# Nanobody mutations against a DUF4174 domain

The starting design is a nanobody modelled with all three CDR loops against the helices and strands of its target, a DUF4174 domain-containing protein from Paracoccaceae. Nothing here is measured in a lab: the structures are predicted, and every effect is judged by computation.

Target sequence: MLRATLIALIAATALPATAQEVLDEYLWQARPIVLFANSPNDPRLVQQLDMLTQAERDLEERDVVIIVDTDDESDLRTEFRPQDFQFLLIGKDGQVQYRRPDPVPVRELVRVIDRMPLRRQEMGRN

Starting nanobody: QVQLVESGGGLVQAEGSLRLSCLVSGDSLTFHMVGWYRQAPGKQREFVARIVSSRYITYADSVRGRFTISKDNSKKTLYLQMGSLQPEDTAVYYCRLKTARSYWGQGTQVTVSS

The predicted pose of the binder on its target:
Amino acid sequence: MLRATLIALIAATALPATAQEVLDEYLWQARPIVLFANSPNDPRLVQQLDMLTQAERDLEERDVVIIVDTDDESDLRTEFRPQDFQFLLIGKDGQVQYRRPDPVPVRELVRVIDRMPLRRQEMGRN
Amino acid sequence: QVQLVESGGGLVQAEGSLRLSCLVSGDSLTFHMVGWYRQAPGKQREFVARIVSSRYITYADSVRGRFTISKDNSKKTLYLQMGSLQPEDTAVYYCRLKTARSYWGQGTQVTVSS
């Protein structure tokens, strides 16, 4: 009785963030890009980050945030199960809108985002 | 390795102002959710303000209109301009950078005397 109560209290106060908790803070406010790689030095990750950083204004206008995940035990990896380098784009509605195993050029990313219904509304289109 | 270092805390009289800074190293502020939290003695850490994306800024109700969050991506620095300070604003202030996980600074003490 007492031991079970203490375990439950400790578990409730010590729970780590889930994949849902990582992403839910962005709902209706941002479009997360998740970049999975097995190492922070993966050439594809380095290339992708360089491309995104050079397009800061265009991506910030579209409320893009970037999550780099090189942790093999992360909650995001449990949810999305990437094999190697992976690019994910998540819409403001929390849906995965675009997924590729290779670096994505910014012009393609912009094109994908600008066709989303909420992005059209932001730009005054229907 | 990502590190966050807060500065700018101190002792100030009620109705006074302070500006907190948070210097980020090992990563950038660009494309990350960043924010300020605070913890008064004997209380749980509470949200103060955050920048979710470059244009979406959120404040706790208790500080809205008195505090202003801002950032300078080139200097890798997050700021909190605190005005009209009251004794209940006394706390340790922490900056947070969210990537796949949250990184926290060591905190800076703000003490508001009556």

Numbering is sequential along each chain, rather than following an antibody scheme. In CDR1, binder F31 lies among target L52, E56, L59, E60, V65 and I66, and forms a backbone-to-backbone hydrogen bond with I66. CDR2 sits by target Q29 and D63. In CDR3, binder R96 and K98 form salt bridges with target E25.

Every mutation is in the binder. Each variant is built from and compared with the current lead, initially the starting design.

## The loops around the target's strand and Q29

Problem: Is the V52->F variant, altered in CDR2, expected to keep, gain or lose binding?

Solution: It is predicted to lose a great deal, so the starting design remains the lead. The valine rests on target Q29, and phenylalanine also reaches A30 and V65. However, binder S53 loses its hydrogen bond and packing with target D63, and binder S54 leaves target E60. The ring probably makes room for itself by displacing the rest of the loop.

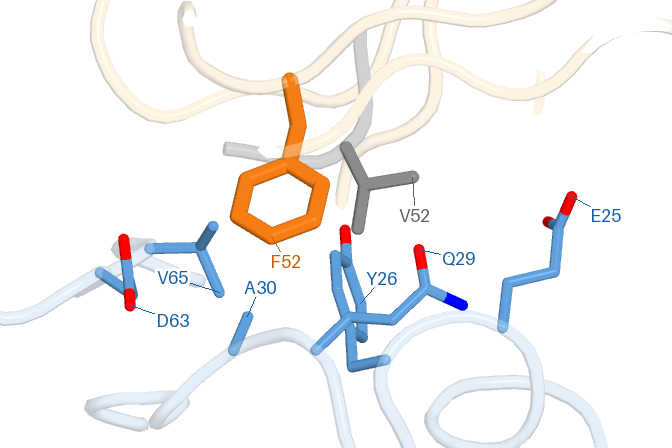
V52->F near target Q29, A30 and V65, with the old side chain gray, the new one orange and target residues blue. The close-ups each come from a single predicted structure, whose polar contacts are dashed; the discussion ignores those that don't recur across predictions.

Problem: What would you expect T99->N, in CDR3, to do to binding strength?

Solution: The prediction is stronger binding, and this variant becomes the current lead. Threonine only grazes target Y26 and I67, whereas asparagine hydrogen-bonds to the backbone of target V68. Its polar group extends farther than threonine's hydroxyl, which plausibly brings the strand within reach.

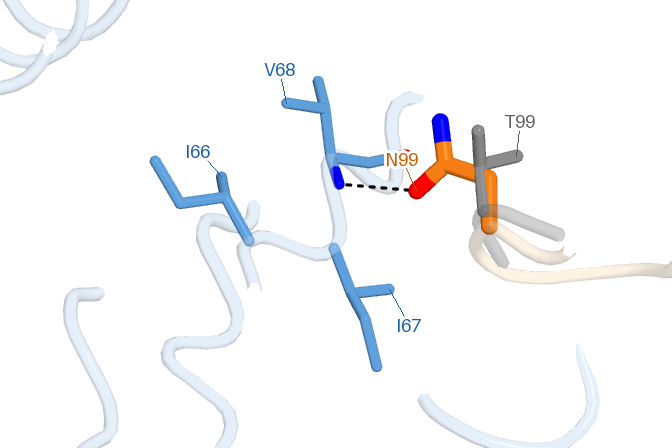
T99->N beside target I66, I67 and V68.

Problem: How does S53->G, in CDR2, affect recognition of the target?

Solution: Predicted recognition suffers, and the mutation is dropped. Serine touches and hydrogen-bonds to target D63, while glycine merely brushes target V65. Binder T30 and F31 gain contacts, but binder H32 and N99 lose their bonds to the target backbone, and binder R50 loses a salt bridge with target E25. Removing the hydroxyl and loosening the loop may unsettle the wider interface.

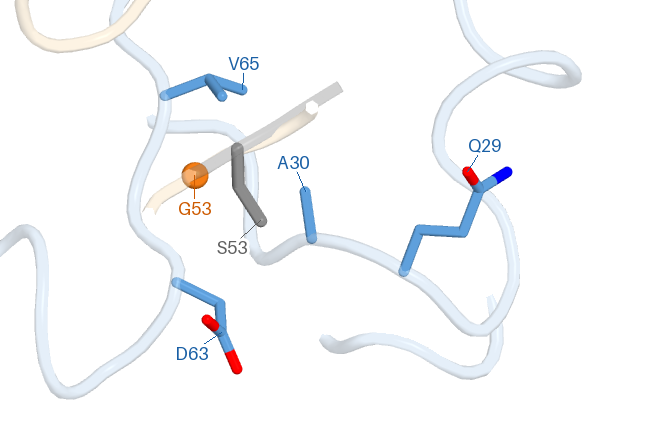
S53->G with target Q29, A30, D63 and V65.

Problem: Should T30->S, in CDR1, keep, gain or lose binding?

Solution: It is likely to keep about the same binding, and the lead stands. Threonine leans on target E56, and serine hydrogen-bonds to it instead. Either small hydroxyl-bearing residue seems to suit this acidic neighbour.

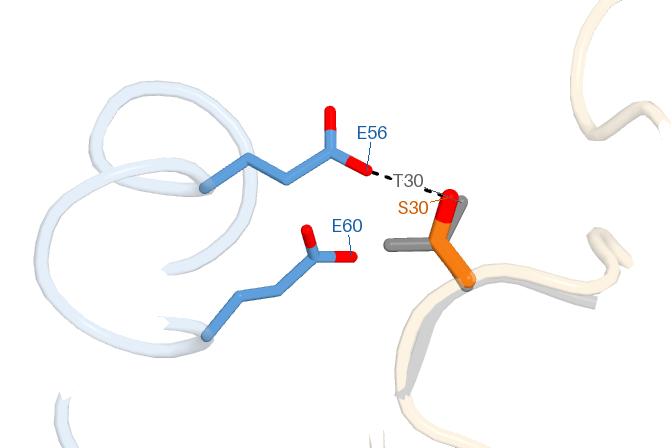
T30->S beside target E56 and E60.

Problem: What might Y56->F, in CDR2, do to binding strength?

Solution: Probably little, according to the prediction, so tyrosine stays. Removing its hydroxyl costs a hydrogen bond to target K92, but the ring still lies against target Q29 and D63. Binder T30 and framework residue N73 also gain contacts around target E56 and E60. The bond to K92 appears dispensable.

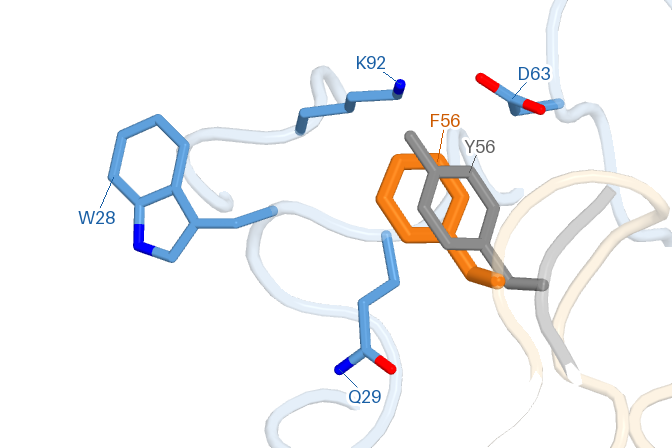
Y56->F with target Q29, D63 and K92.

Problem: What effect does H32->K, in CDR1, have on recognition?

Solution: Predicted recognition improves, and this variant takes the lead, carrying N99 with it. Histidine hydrogen-bonds to the backbone of target I66, whereas lysine hardly touches that residue. Next door, binder F31 gains packing on target E60. These contacts do not readily explain the gain. A positive charge may suit this acidic face, though lysine shows no salt bridge.

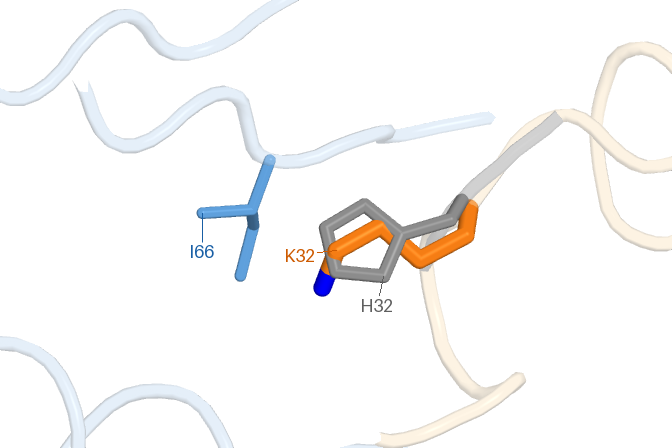
H32->K beside target I66.

## The nonpolar side chains of CDR1 and CDR2

Problem: Is the F31->I variant, altered in CDR1, expected to keep, gain or lose binding?

Solution: It is predicted to lose binding and is set aside. Isoleucine keeps phenylalanine's backbone bond to target I66 and its packing on target E56, L59, V65 and I66, but no longer reaches L52, T53 or E60. Binder S54 also loses its hydrogen bond to target E60. Isoleucine is hydrophobic, but branching so near the backbone may give it the wrong shape for this space.

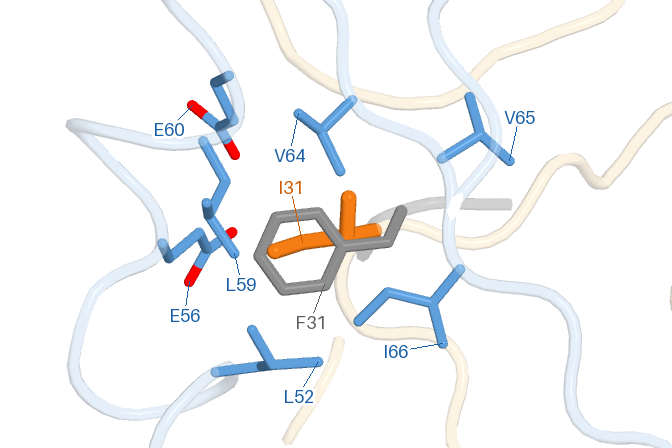
F31->I among target L52, E56, L59, E60, V65 and I66.

Problem: What would you expect F31->K, at the same position, to do to binding strength?

Solution: It is predicted to weaken binding sharply, so the lead is unchanged. The modelled binder finds no reliable placement, leaving no new contacts to compare. Despite the nearby glutamates, the ring's surroundings include nonpolar target L52, L59, V65 and I66, and burying a charge there is probably costly.

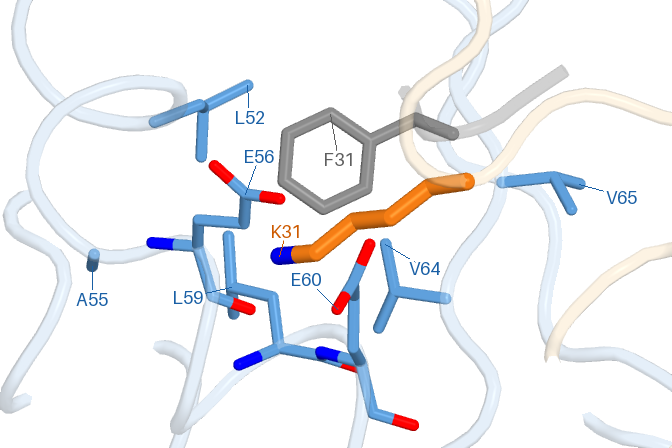
F31->K, overlaid on the earlier design's pose, with target L52, E56, L59, E60 and V65.

Problem: How does V52->Q, in CDR2, affect recognition?

Solution: Predicted recognition suffers badly, and valine stays. In the current lead it touches target Y26 and Q29, while glutamine lies against target V65 instead. Binder Y56 and K98 each gain a contact, but binder S53 loses its hold on target Q29 and D63, and binder S54 its bond to target E60. Both phenylalanine and glutamine disturb these serines, suggesting that the position has little room for anything longer than valine.

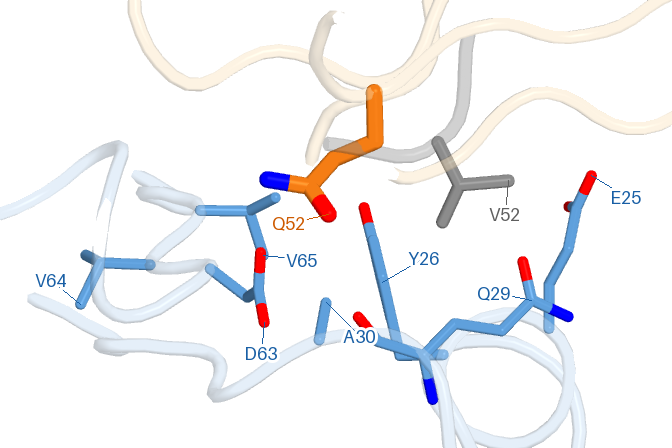
V52->Q with target Y26, Q29, D63 and V65.

## The polar side chains of CDR2 and CDR3

Problem: Should R96->K, in CDR3, keep, gain or lose binding?

Solution: The prediction is a loss, so arginine is retained. Both residues form a salt bridge with target E25, but CDR2 rearranges. Binder R50, V52 and R55 pick up contacts, while R55 loses its salt bridge with target D63 and binder S53 and S54 lose contacts with target Q29 and E60, respectively. Arginine's longer, broader charged group may hold the binder in a position that lysine cannot.

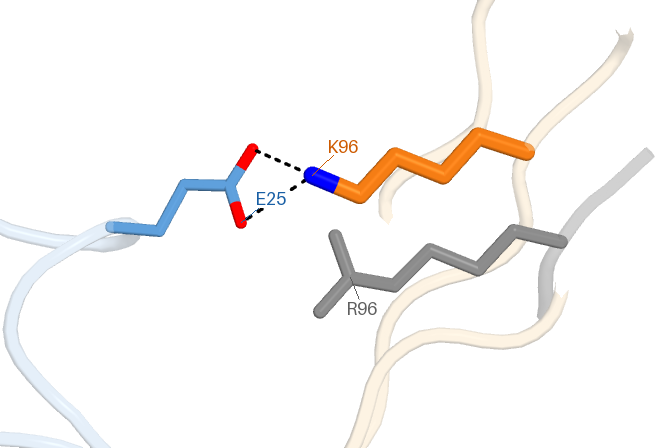
R96->K beside target E25.

Problem: What might S53->I, in CDR2, do to binding strength?

Solution: It is expected to weaken binding greatly and is discarded. Isoleucine still touches target D63 but cannot make the hydrogen bond that the lead's serine makes to the backbone of target Q29. Binder F31 and S54 lose packing on target E60, and binder N73 loses its bond to target E56. Together with the glycine result, this suggests a need for a small polar side chain.

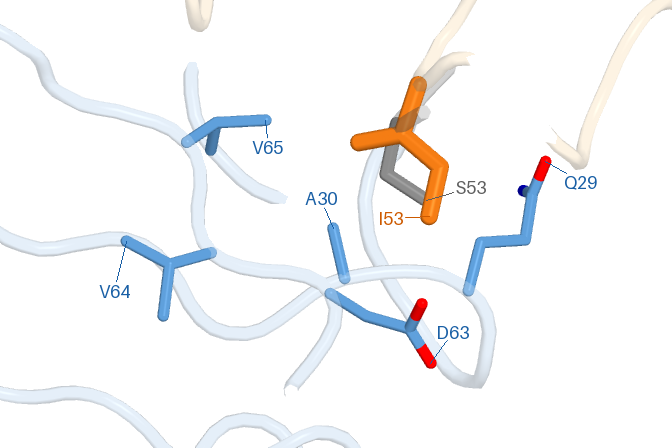
S53->I with target Q29, A30 and D63.

Problem: What effect does K98->Y, in CDR3, have on recognition?

Solution: Predicted recognition falls steeply, and the lead stands. Lysine forms a salt bridge with target E25, hydrogen-bonds to the backbone of target V22, and lies along V22 and Y26. Tyrosine only rests against E25, and binder S53 and S54 lose contacts too. A slender chain with a positive tip appears to suit this helix far better than a neutral ring.

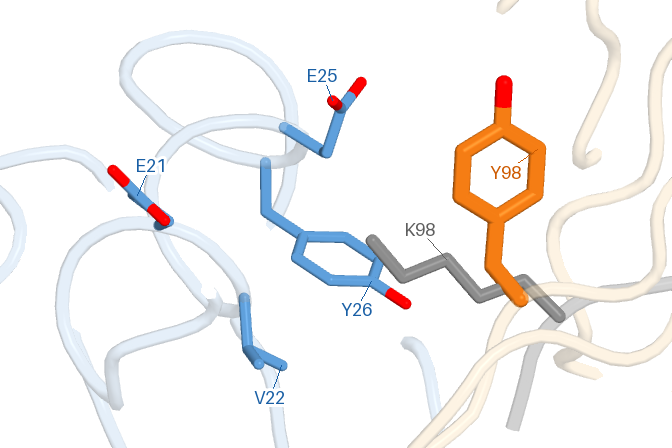
K98->Y with target V22, E25 and Y26.

Problem: Is the N99->W variant, altered in CDR3, expected to keep, gain or lose binding?

Solution: It is predicted to lose heavily, so asparagine stays. Tryptophan presses against target V68 without making asparagine's hydrogen bond to its backbone. Binder T30 gains a bond to target E56, but binder K98 loses packing on target V22 and binder S54 its bond to target E60. The large ring probably crowds the loop while leaving the strand without its polar partner.

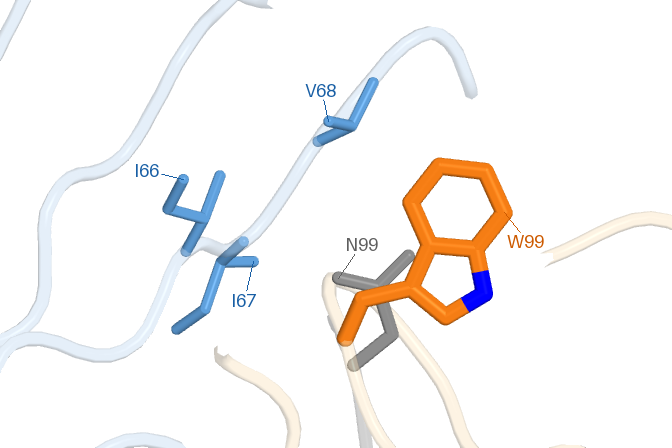
N99->W beside target I66, I67 and V68.

## CDR1 and the neighbouring loops

Problem: What would you expect T30->S and M33->L in CDR1, together with S54->E in CDR2, to do to binding strength?

Solution: The combination is predicted to weaken it, and none of the three is kept. Binder S30 again trades packing for a hydrogen bond to target E56, and binder L33 touches target E25 and Y26 as methionine does. Binder E54 only skims target E60, which serine both touches and hydrogen-bonds to. Elsewhere, binder R101 gains a salt bridge with target D71, and binder S53 loses its bond to target Q29. Repulsion between the two glutamates is a plausible cause, but S54->E is never tested alone.

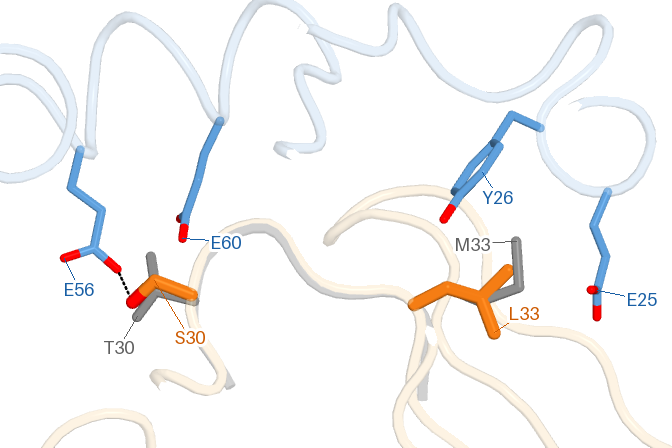
M33->L and T30->S with target E25, Y26, E56 and E60.

Problem: How does Y56->S, in CDR2, affect recognition?

Solution: Predicted recognition looks essentially the same, and the lead keeps tyrosine. The ring's packing on target Q29 and D63 gives way to a hydrogen bond with the Q29 backbone. Binder V52 and S53 lose contacts, while binder T30, F31 and M33 gain some. With phenylalanine also tolerated, this position seems accommodating.

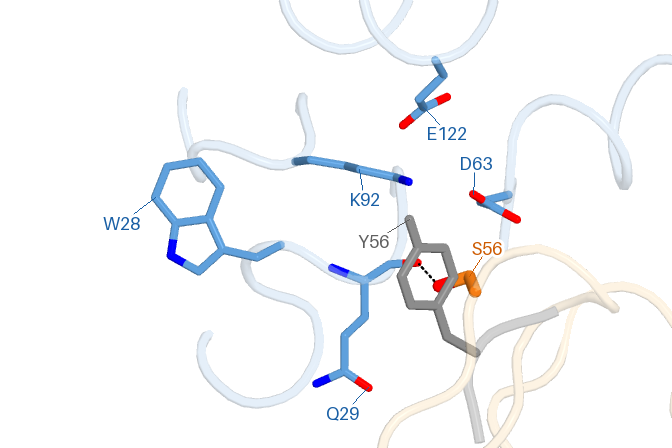
Y56->S with target Q29, D63 and K92.

Problem: Should N99->D, in CDR3, keep, gain or lose binding?

Solution: It is likely to keep about the same binding, so the lead is unchanged. Aspartate preserves the hydrogen bond to the backbone of target V68, and binder K32 gains one to the backbone of target I66. Asparagine and aspartate share a shape and can both accept hydrogen bonds, which seems to matter more here than charge.

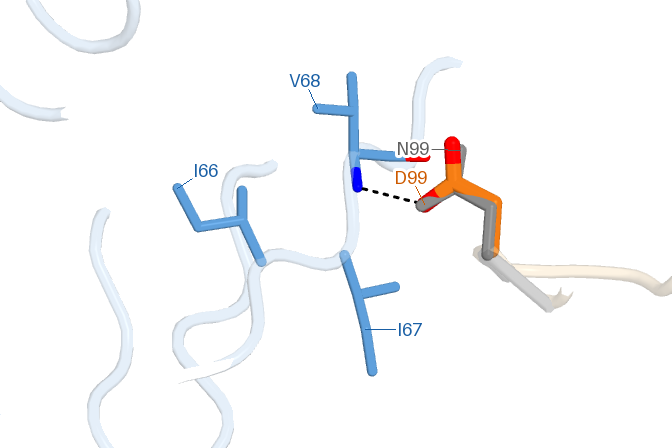
N99->D beside target I66, I67 and V68.

Problem: What might S28->T, F31->L and M33->L, all in CDR1, do together to binding strength?

Solution: They are predicted to strengthen it, and this variant becomes the lead. Neither serine nor threonine at binder position 28 makes a lasting target contact. Binder L31 keeps the backbone bond to target I66 and the packing on target L59, E60 and I66, but gives up L52, T53, E56 and V65. Binder L33 keeps methionine's contacts with target E25 and Y26. Binder R50 gains packing on target E25, while binder S54 loses its bond to target E60.

These contacts offer no clear explanation, and no single mutation can take the credit. M33->L also appears in the earlier combination that scores below its lead. Leucine at 31 does reach target E60 where isoleucine does not, so shape may count for more than size.

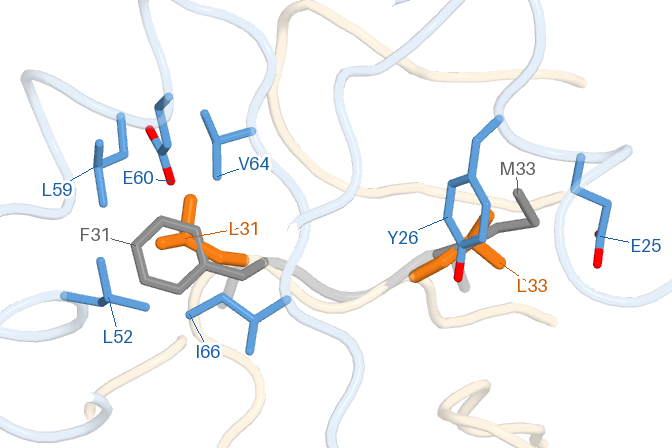
F31->L and M33->L with target E25, Y26, L59, E60 and I66.

## The whole interface

The best design overall carries S28->T, F31->L, H32->K, M33->L and T99->N. Its interface is modelled with confidence, and it is predicted to bind far better than the starting design.

Final nanobody: QVQLVESGGGLVQAEGSLRLSCLVSGDTLTLKLVGWYRQAPGKQREFVARIVSSRYITYADSVRGRFTISKDNSKKTLYLQMGSLQPEDTAVYYCRLKNARSYWGQGTQVTVSS

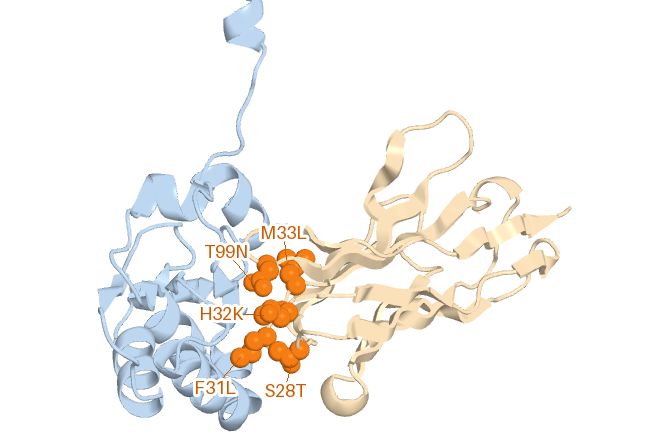
The final complex, with the target pale blue, the binder pale orange and the side chains that differ from the start shown as orange spheres.

## What the target wants from a binder

The predictions favor a hydrophobic residue at binder position 31, lying against target L59, E60 and I66 and pairing with the I66 backbone. Phenylalanine serves, as does leucine alongside its companion mutations. Farther along the strand, they favor asparagine or aspartate at binder position 99 to hydrogen-bond to the backbone of target V68.

Around target E25, they favor positive side chains, specifically binder R96 and K98, with binder R50 adding another salt bridge in the final model. Lysine is also preferred to histidine at binder position 32, for reasons the contacts leave open. CDR2 does best with compact V52 and small, polar S53, although their partners shift between models. Binder position 56 is more forgiving, and position 30 accepts serine or threonine.

In the binder, the predictions argue against lysine or isoleucine at 31, longer side chains at 52, glycine or isoleucine at 53, lysine at 96, and large rings at 98 or 99. More tentatively, they also discourage an acidic residue at binder position 54, facing target E60.